# Antibody Fv variants against an Acetobacteraceae 1,4-dihydroxy-2-naphthoyl-CoA hydrolase

The target was 1,4-dihydroxy-2-naphthoyl-CoA hydrolase from Acetobacteraceae: MSSAPIWKKNATPAMLMARLANSAVSHLGIEITEVGPDYLRAAMPVDHRHVQPWRVLHGGISVVVSETLGSVAATLAAPEGFHCVGMEINANHLAAVPEGGSITAECRAFHTGRSTQVWQTEIRRADGRLACVSRLTCAVVPD

The starting antibody Fv was: VH: QVQLQESGPGLVKPSQTLSLTCSFSGFSLSTANIAVGWIRQPSGKGLEWLAYIFWNDEKYYNPSLKSRLTISKDTSKNQVSLKITSVTAADTAVYFCARNYKAAFDYWGQGTLVTVSS VL: DIQMTQSTSSLSASVGDRVTITCRASQRIANFLAWYQQKPGKAVKLLIYYANKLQSGVPSRFSGSGSGTDYTLTISSLQQEDFATYFCQQNFLTPLTFGQGTKLEIK

Computed backbone of the complex, before any changes:
């Protein structure tokens, strides 16, 4: 059977990208590509904005992608009148992504509690190899 | 001024290994954000991407062919090579090399025909 | 694998016409979409990259548009040299994949 949606607020990729306009997210070219029933997906090119001095994807940029997806997902899963703010993020960097490549990301919930939520993001190279896995803990706070 | 040229054997017998070389000028694979790849086109059929290799030696392969493919580069010679093992008639095609830059193949060679026949 | 579909295999048009060629991806490709021109005896030529960016040296009568799964190449006023086969290609996930081509012929 299909999973029931976990979202308490409606959103499309276009609506989310409009909310993220004129920010670090849009500056880095991070695009939310899909709002699934219990996940978010994004894509980003890897260019001069994203690389560290050896010209592979900077681990910190992967964390920006994970923070973005986790906090957006957490807010969509929170009740109306509430939003979520990040408290802690951890990440493991598992494979290099060269300048000129691209990444995809998929974010799913581990926990959607009343006061806290935990979201995991997997970031993959164009060939599907896992480049980063991360976990974001968010606080649910009133608007 | 960017140019790529394929060279290959023309004719290969079934079960043998097909070796192709791409020689290029007007750029170097020492430059970040550049890959060189191989695409083939069987007669009357569509284009099929085979592999590309980035400046930092990262390699990406078409998964349907991955066990048979080896891509490599020689940066000092401005060359990229492709080997395809255990060829069959299905490997008969025109083989192109092309540069990938900014998520597109911006310069292509003219192609070289390879025929697999007994 | 991401399948790229060009629903029209050939088009007839006259010099001066506005021509559109469409391409559909089997899933969203985040604008990682390129358009190419192929003529017999000539190297394949990149026209458009990243869905809507014009390659250096390509005439301004060529433009690209679309997003998500649906993409379009437009030639605003067809010239004699534009009669060729046109391919789309996604550069998002491996295997990188091409449309089957649309041949543009003189009417």
């Amino acid at each position: 059977m299909s999973s029931a949606p976990i979202w308490k607020k409606n959103a499309t990729p276009a609506m989310l990208m409009a909310r993220l306009a004129n920010s670090a997210v849009s500056h880095l070219g991070i695009e939310i590509t899909e709002v699934g029933p219990d996940y978010l997906r994004a894509a980003m090119p890897v260019d001069h904005r994203h690389v560290q001095p050896w010209r592979v994807l900077h681990g910190g940029i992967s964390v920006v992608v994970s923070e973005t997806l986790g906090s957006v997902a957490a807010t969509l899963a929170a009740p109306e009148g509430f939003h979520c703010v990040g408290m802690e993020i951890n990440a493991n960097h598992l494979a290099a992504v060269p300048e000129g490549g691209s990444i995809t990301a998929e974010c799913r919930a581990f926990h959607t509690g009343r006061s806290t939520q935990v979201w995991q993001t997997e970031i993959r190279r164009a060939d599907g190899r896992l480049a980063c896995v991360s976990r974001l803990t968010c606080a649910v706070v009133p608007d | 001024q960017v140019q790529l040229q394929e060279s290959g054997p023309g004719l290969v017998k079934p079960s043998q290994t097909l070796s192709l070389t791409c020689s290029f000028s007007g750029f170097s694979l020492s430059t970040a954000n550049i890959a060189v790849g191989w695409i083939r086109q069987p007669s009357g059929k569509g284009l099929e991407w085979l592999a590309y290799i980035f400046w930092n030696d990262e390699k990406y392969y078409n998964p349907s062919l991955k066990s048979r493919l080896t891509i490599s580069k020689d940066t000092s010679k401005n060359q990229v090579s492709l080997k395809i093992t255990s060829v069959t008639a299905a490997d008969t095609a025109v083989y192109f090399c092309a540069r990938n830059y900014k998520a597109a193949f911006d310069y292509w060679g003219q192609g070289t025909l390879v025929t697999v026949s007994s | 694998d991401i399948q790229m579909t060009q629903s029209t295999s050939s088009l007839s048009a006259s010099v001066g016409d506005r021509v559109t060629i469409t391409c559909r991806a089997s899933q969203r490709i985040a604008n990682f979409l390129a358009w190419y021109q192929q003529k017999p005896g000539k190297a394949v030529k990149l026209l458009i990259y990243y869905a809507n960016k014009l390659q250096s040296g390509v005439p301004s009568r060529f433009s690209g548009s679309g997003s998500g799964t649906d993409y379009t190449l437009t030639i605003s006023s067809l010239q004699q040299e534009d009669f060729a086969t046109y391919f789309c290609q996604q550069n998002f996930l491996t295997p990188l994949t091409f449309g089957q081509g649309t041949k543009l012929e003189i009417k």

Binder residues are marked HC (heavy chain) or LC (light chain) and numbered sequentially along each chain. Structures and changes in binding all came from computational prediction, and none was measured experimentally.

The site spanned loops and strands of the target. In the starting model, CDR-H1 and CDR-H2 met target R55, the P98 to G100 loop, R125 and D127. The LC lay against target strand residues A43, P45, S102 and T104, and loop residue A126. Each round was compared with the reference, the best design up to that point.

1. LC A30R was strongly disfavored by the calculation. The alanine, in CDR-L1, had only grazed target E31 and A43, and the arginine variant could not be placed reliably. A nearby glutamate might have seemed to invite a positive charge, but the long side chain may have lacked room.

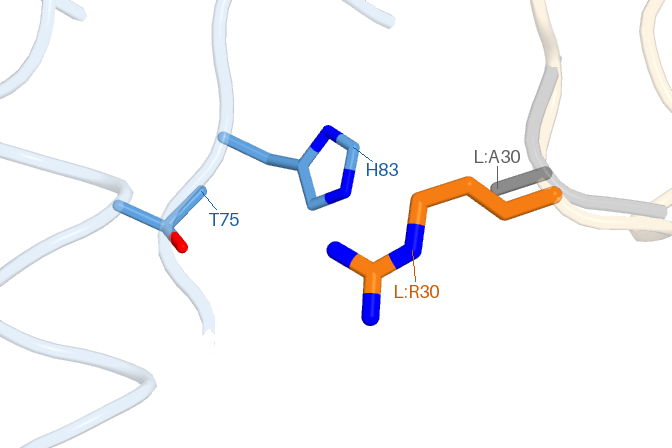
LC A30R with target T75 and H83, the old binder overlaid on the new pose (old side chain gray, new one orange, target residues blue). Here and below, any dashes link polar atoms that lie close in one sampled model; the text follows the consensus of the predictions, so the two can differ.

2. HC E58H greatly reduced predicted binding. This CDR-H2 glutamate had rested against target P98 and formed a salt bridge with target R125, whereas the variant had no well-defined binding mode. Histidine carries no negative charge, so loss of the ion pair was a likely cause.

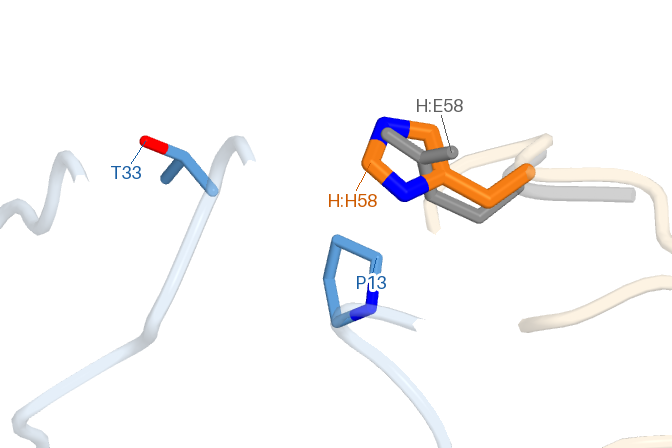
HC E58H with target P13 and T33, the old binder overlaid on the new pose.

3. HC F54V + HC W55K was expected to be a much weaker binder. In CDR-H2, HC F54 had covered target P98 and G100, and HC W55 had lain against target R55. No dependable complex emerged once both rings were gone. Lost aromatic surface and a lysine facing an arginine were both plausible liabilities, but this round could not separate them.

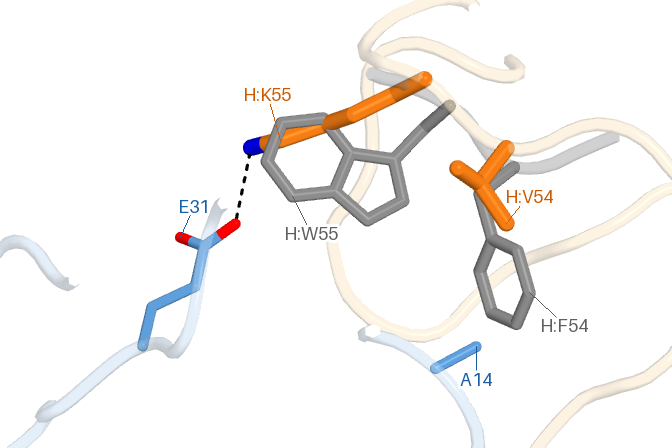
HC F54V + HC W55K with target A14 and E31, the old binder overlaid on the new pose.

4. With HC Y60E, predicted binding fell sharply. The CDR-H2 tyrosine had contacted target P98, R125 and D127 and hydrogen-bonded to that arginine. The variant's placement was uncertain. Glutamate could in principle pair with target R125, but it probably sacrificed the ring's packing and may have been repelled by target D127.

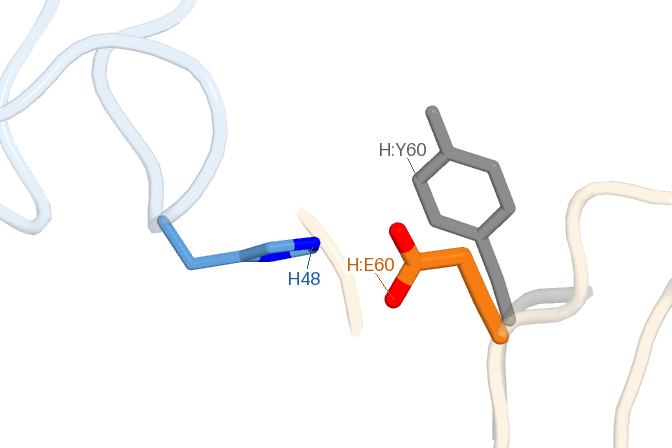
HC Y60E with target H48, the old binder overlaid on the new pose.

5. HC W55E was heavily disfavored by the calculation. Offering target R55 an opposite charge in place of the tryptophan yielded no trustworthy pose. Arginine often stacks on aromatic rings, and the result suggested that a broad surface mattered more here than charge, consistent with round 3.

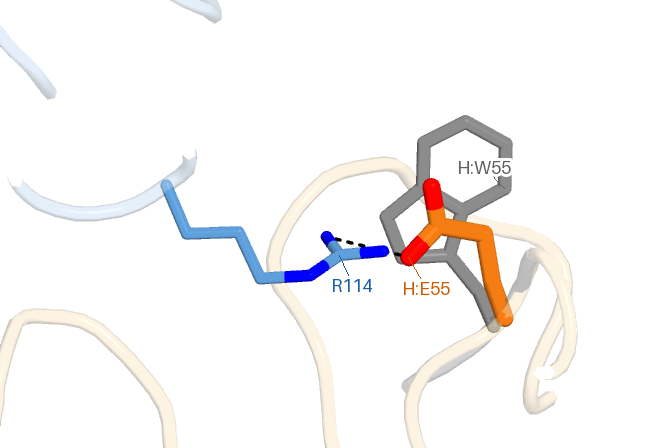
HC W55E with target R114, the old binder overlaid on the new pose.

6. HC K59I left predicted binding essentially unchanged and was not kept. Both lysine and isoleucine only brushed target R125, so this CDR-H2 side chain appeared peripheral. A new contact between HC W55 and target E99 brought no evident advantage.

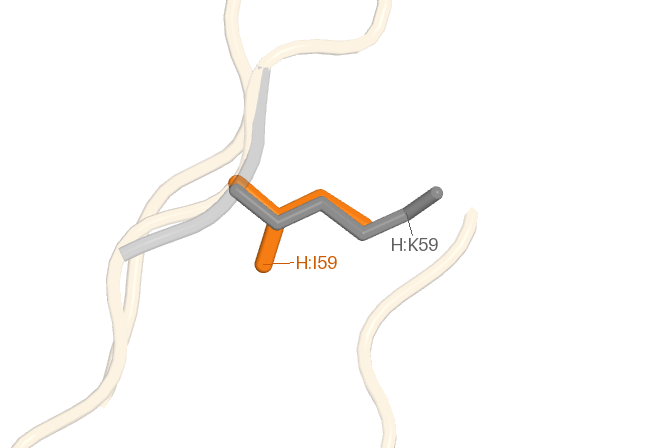
HC K59I, with no target residue near enough to be drawn.

7. The HC E58W variant was expected to bind far more weakly. The glutamate's contacts with target P98 and R125 gave way to an uncertain pose. Since neither histidine nor tryptophan could substitute, the position seemed to need a negative charge, a slimmer side chain, or both.

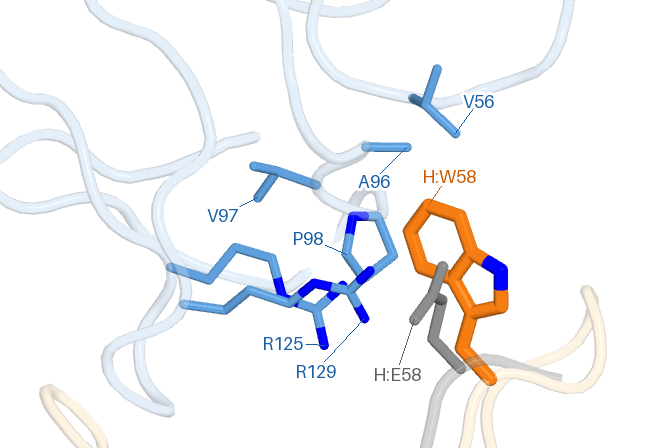
HC E58W with target V56, A96, V97, P98, R125 and R129.

8. Predicted binding was greatly reduced by HC F54T. The variant could not be positioned with confidence, probably because a small, polar threonine could not cover target P98 and G100 as the flat ring had. This showed that HC F54 mattered even with HC W55 intact. The starting design remained the reference.

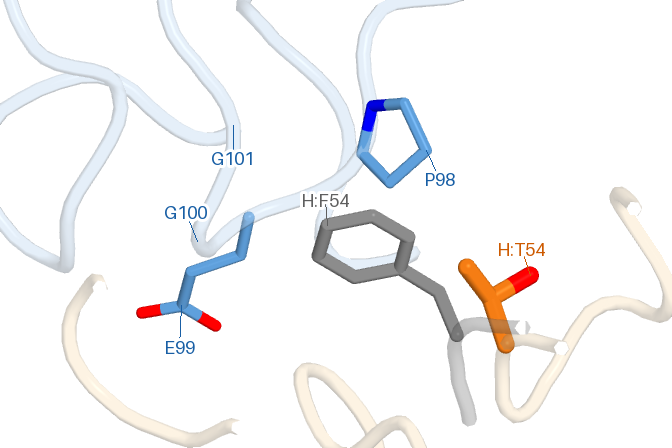
HC F54T with target P98, E99, G100 and G101.

9. LC N31R + LC T94V improved predicted binding and became the reference. In CDR-L1, the asparagine had made no lasting contact, whereas the arginine formed a salt bridge with target E31. In CDR-L3, valine kept the main-chain hydrogen bond with target A126 and exchanged threonine's additional hydrogen bond for packing against target A126 and D127. Either mutation or both could have produced the gain. The contrast with round 1 suggested that the exact placement of an arginine mattered.

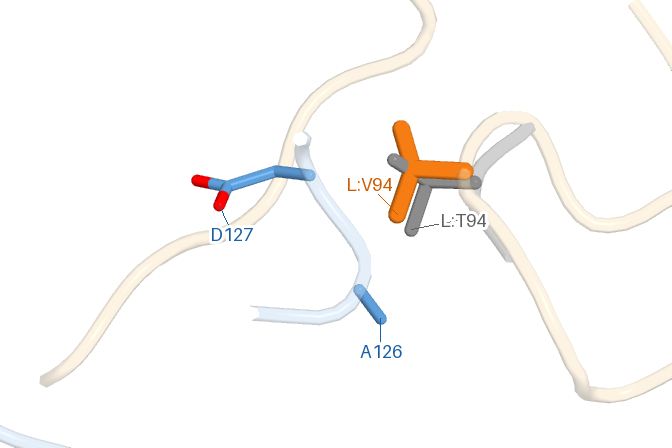
LC T94V with target A126 and D127.

10. HC A103N was favored by the calculation and carried forward. The CDR-H3 alanine had no persistent contact, while asparagine lightly reached target P45, G100, G101 and S102. A somewhat longer, polar side chain may have suited the accessible backbone of this glycine-containing stretch, although such faint contacts explained the gain only in part.

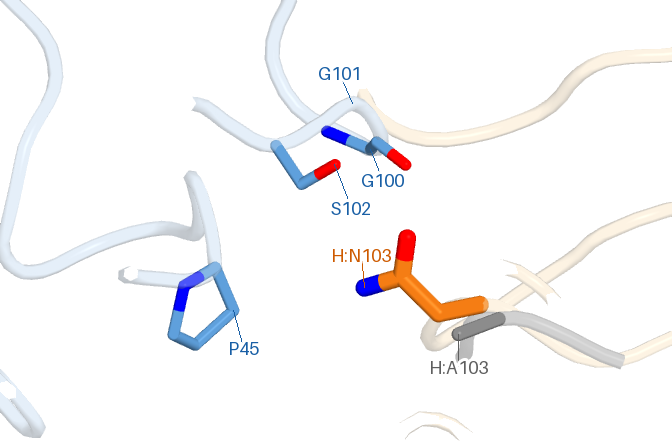
HC A103N with target P45, G100, G101 and S102.

11. After HC N103I, predicted binding was about the same, and the reference kept asparagine. Isoleucine traded the diffuse, light contacts for firmer packing against target P45. The similar showing of polar and nonpolar residues suggested that filling the space mattered more than polarity.

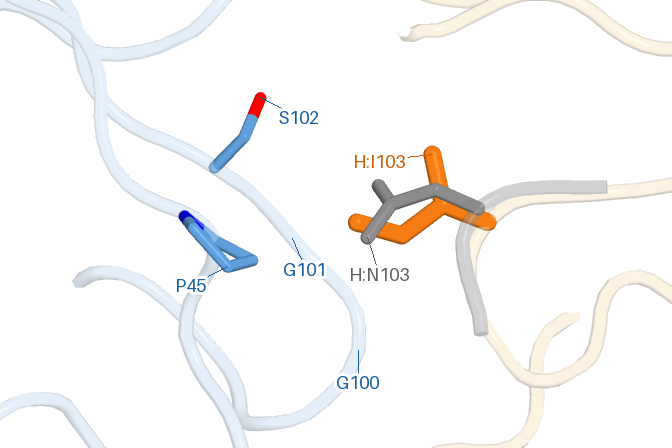
HC N103I with target P45, G100, G101 and S102.

12. LC R28Q + LC L93F was neither favored nor disfavored by the calculation, and was not adopted. In CDR-L1, arginine had skimmed target T33, whereas glutamine lay against it and hydrogen-bonded to its backbone. In CDR-L3, leucine's contact with target A126 was replaced by phenylalanine's with target T104. The mutations may each have been neutral or may have offset one another.

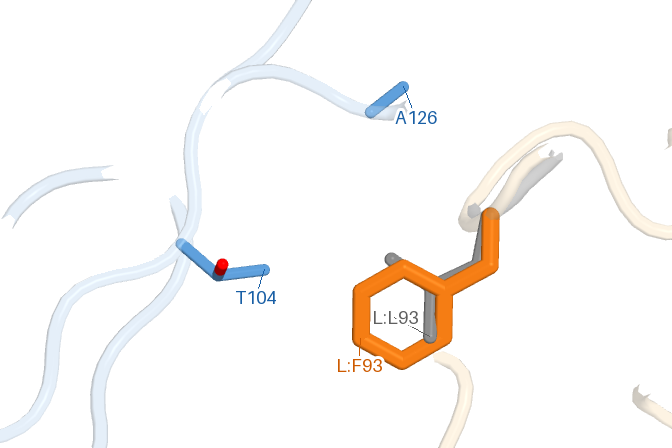
LC L93F with target T104 and A126.

13. LC R31G + LC L93F was expected to be a far weaker binder. The arginine paired with target E31 and the leucine against target A126 were both replaced, and no reliable complex resulted. Because LC L93F had been tolerated in round 12, albeit with another partner, suspicion fell on the glycine. The starting design had been modelled in place without that salt bridge, so a loosened CDR-L1 may also have contributed.

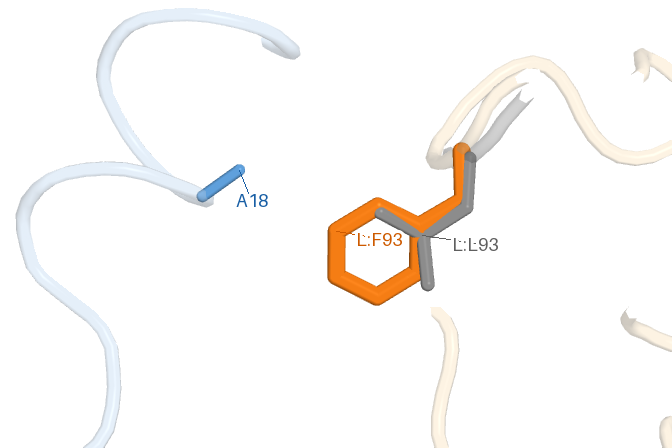
LC L93F with target A18, the old binder overlaid on the new pose.

14. HC N33G was expected to be a stronger binder and became the reference. The CDR-H1 asparagine had leaned on target E99, while glycine made only glancing contact with target E99 and G100. Elsewhere, HC W55 gained packing against target E99, and HC N103 gained a hydrogen bond to the target G100 backbone. Removing the side chain perhaps let neighboring CDRs settle closer.

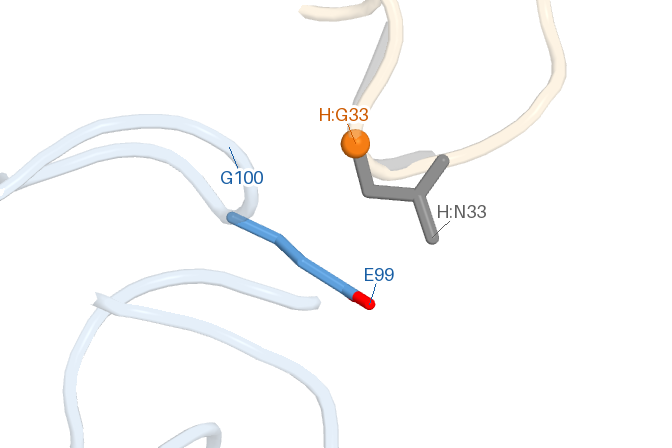
HC N33G with target E99 and G100.

15. HC A32P left predicted binding effectively unchanged and was not retained. The CDR-H1 alanine had contacted target R55 and E99, and proline kept only the former. The loop apparently tolerated the more rigid residue, and the lost contact seemed to count for little.

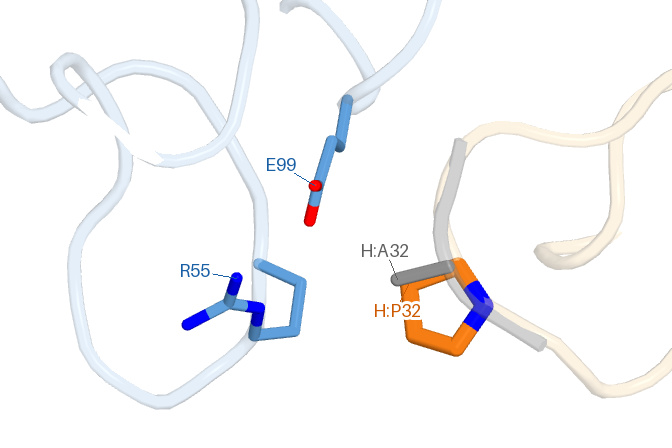
HC A32P with target R55 and E99.

The best design overall combined HC N33G + HC A103N + LC N31R + LC T94V. Its interface was confidently modelled, and its predicted binding was greatly improved over the start. Its sequence was: VH: QVQLQESGPGLVKPSQTLSLTCSFSGFSLSTAGIAVGWIRQPSGKGLEWLAYIFWNDEKYYNPSLKSRLTISKDTSKNQVSLKITSVTAADTAVYFCARNYKNAFDYWGQGTLVTVSS VL: DIQMTQSTSSLSASVGDRVTITCRASQRIARFLAWYQQKPGKAVKLLIYYANKLQSGVPSRFSGSGSGTDYTLTISSLQQEDFATYFCQQNFLVPLTFGQGTKLEIK

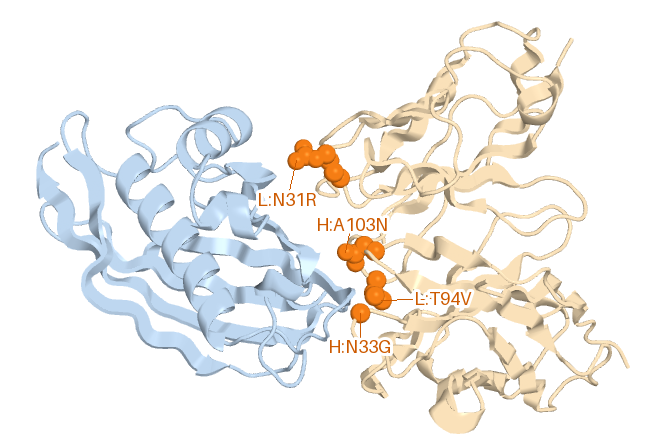
The whole final complex, with the target pale blue, the binder pale orange and side chains that differ from the start as orange spheres.

Taken together, the predictions favored an aromatic and acidic core in CDR-H2. HC F54 covered target P98, G100 and G101, and HC W55 lay against target R55 and E99, hydrogen-bonding to the latter's backbone. HC E58 and HC Y60 held target R125 through a salt bridge and a hydrogen bond. Around this core, the calculation preferred glycine at HC 33 and a medium-sized residue, asparagine or isoleucine, at HC 103.

In the LC, it favored the combination of an arginine at position 31, facing target E31, and a valine at position 94, beside target A126 and D127. LC F32 and LC F92 supplied aromatic packing on the target strands, although neither was varied. The predictions argued against replacing the CDR-H2 rings with small or charged residues, exchanging the acid at HC 58 for a ring, placing arginine at LC 30 and, less certainly, placing glycine at LC 31.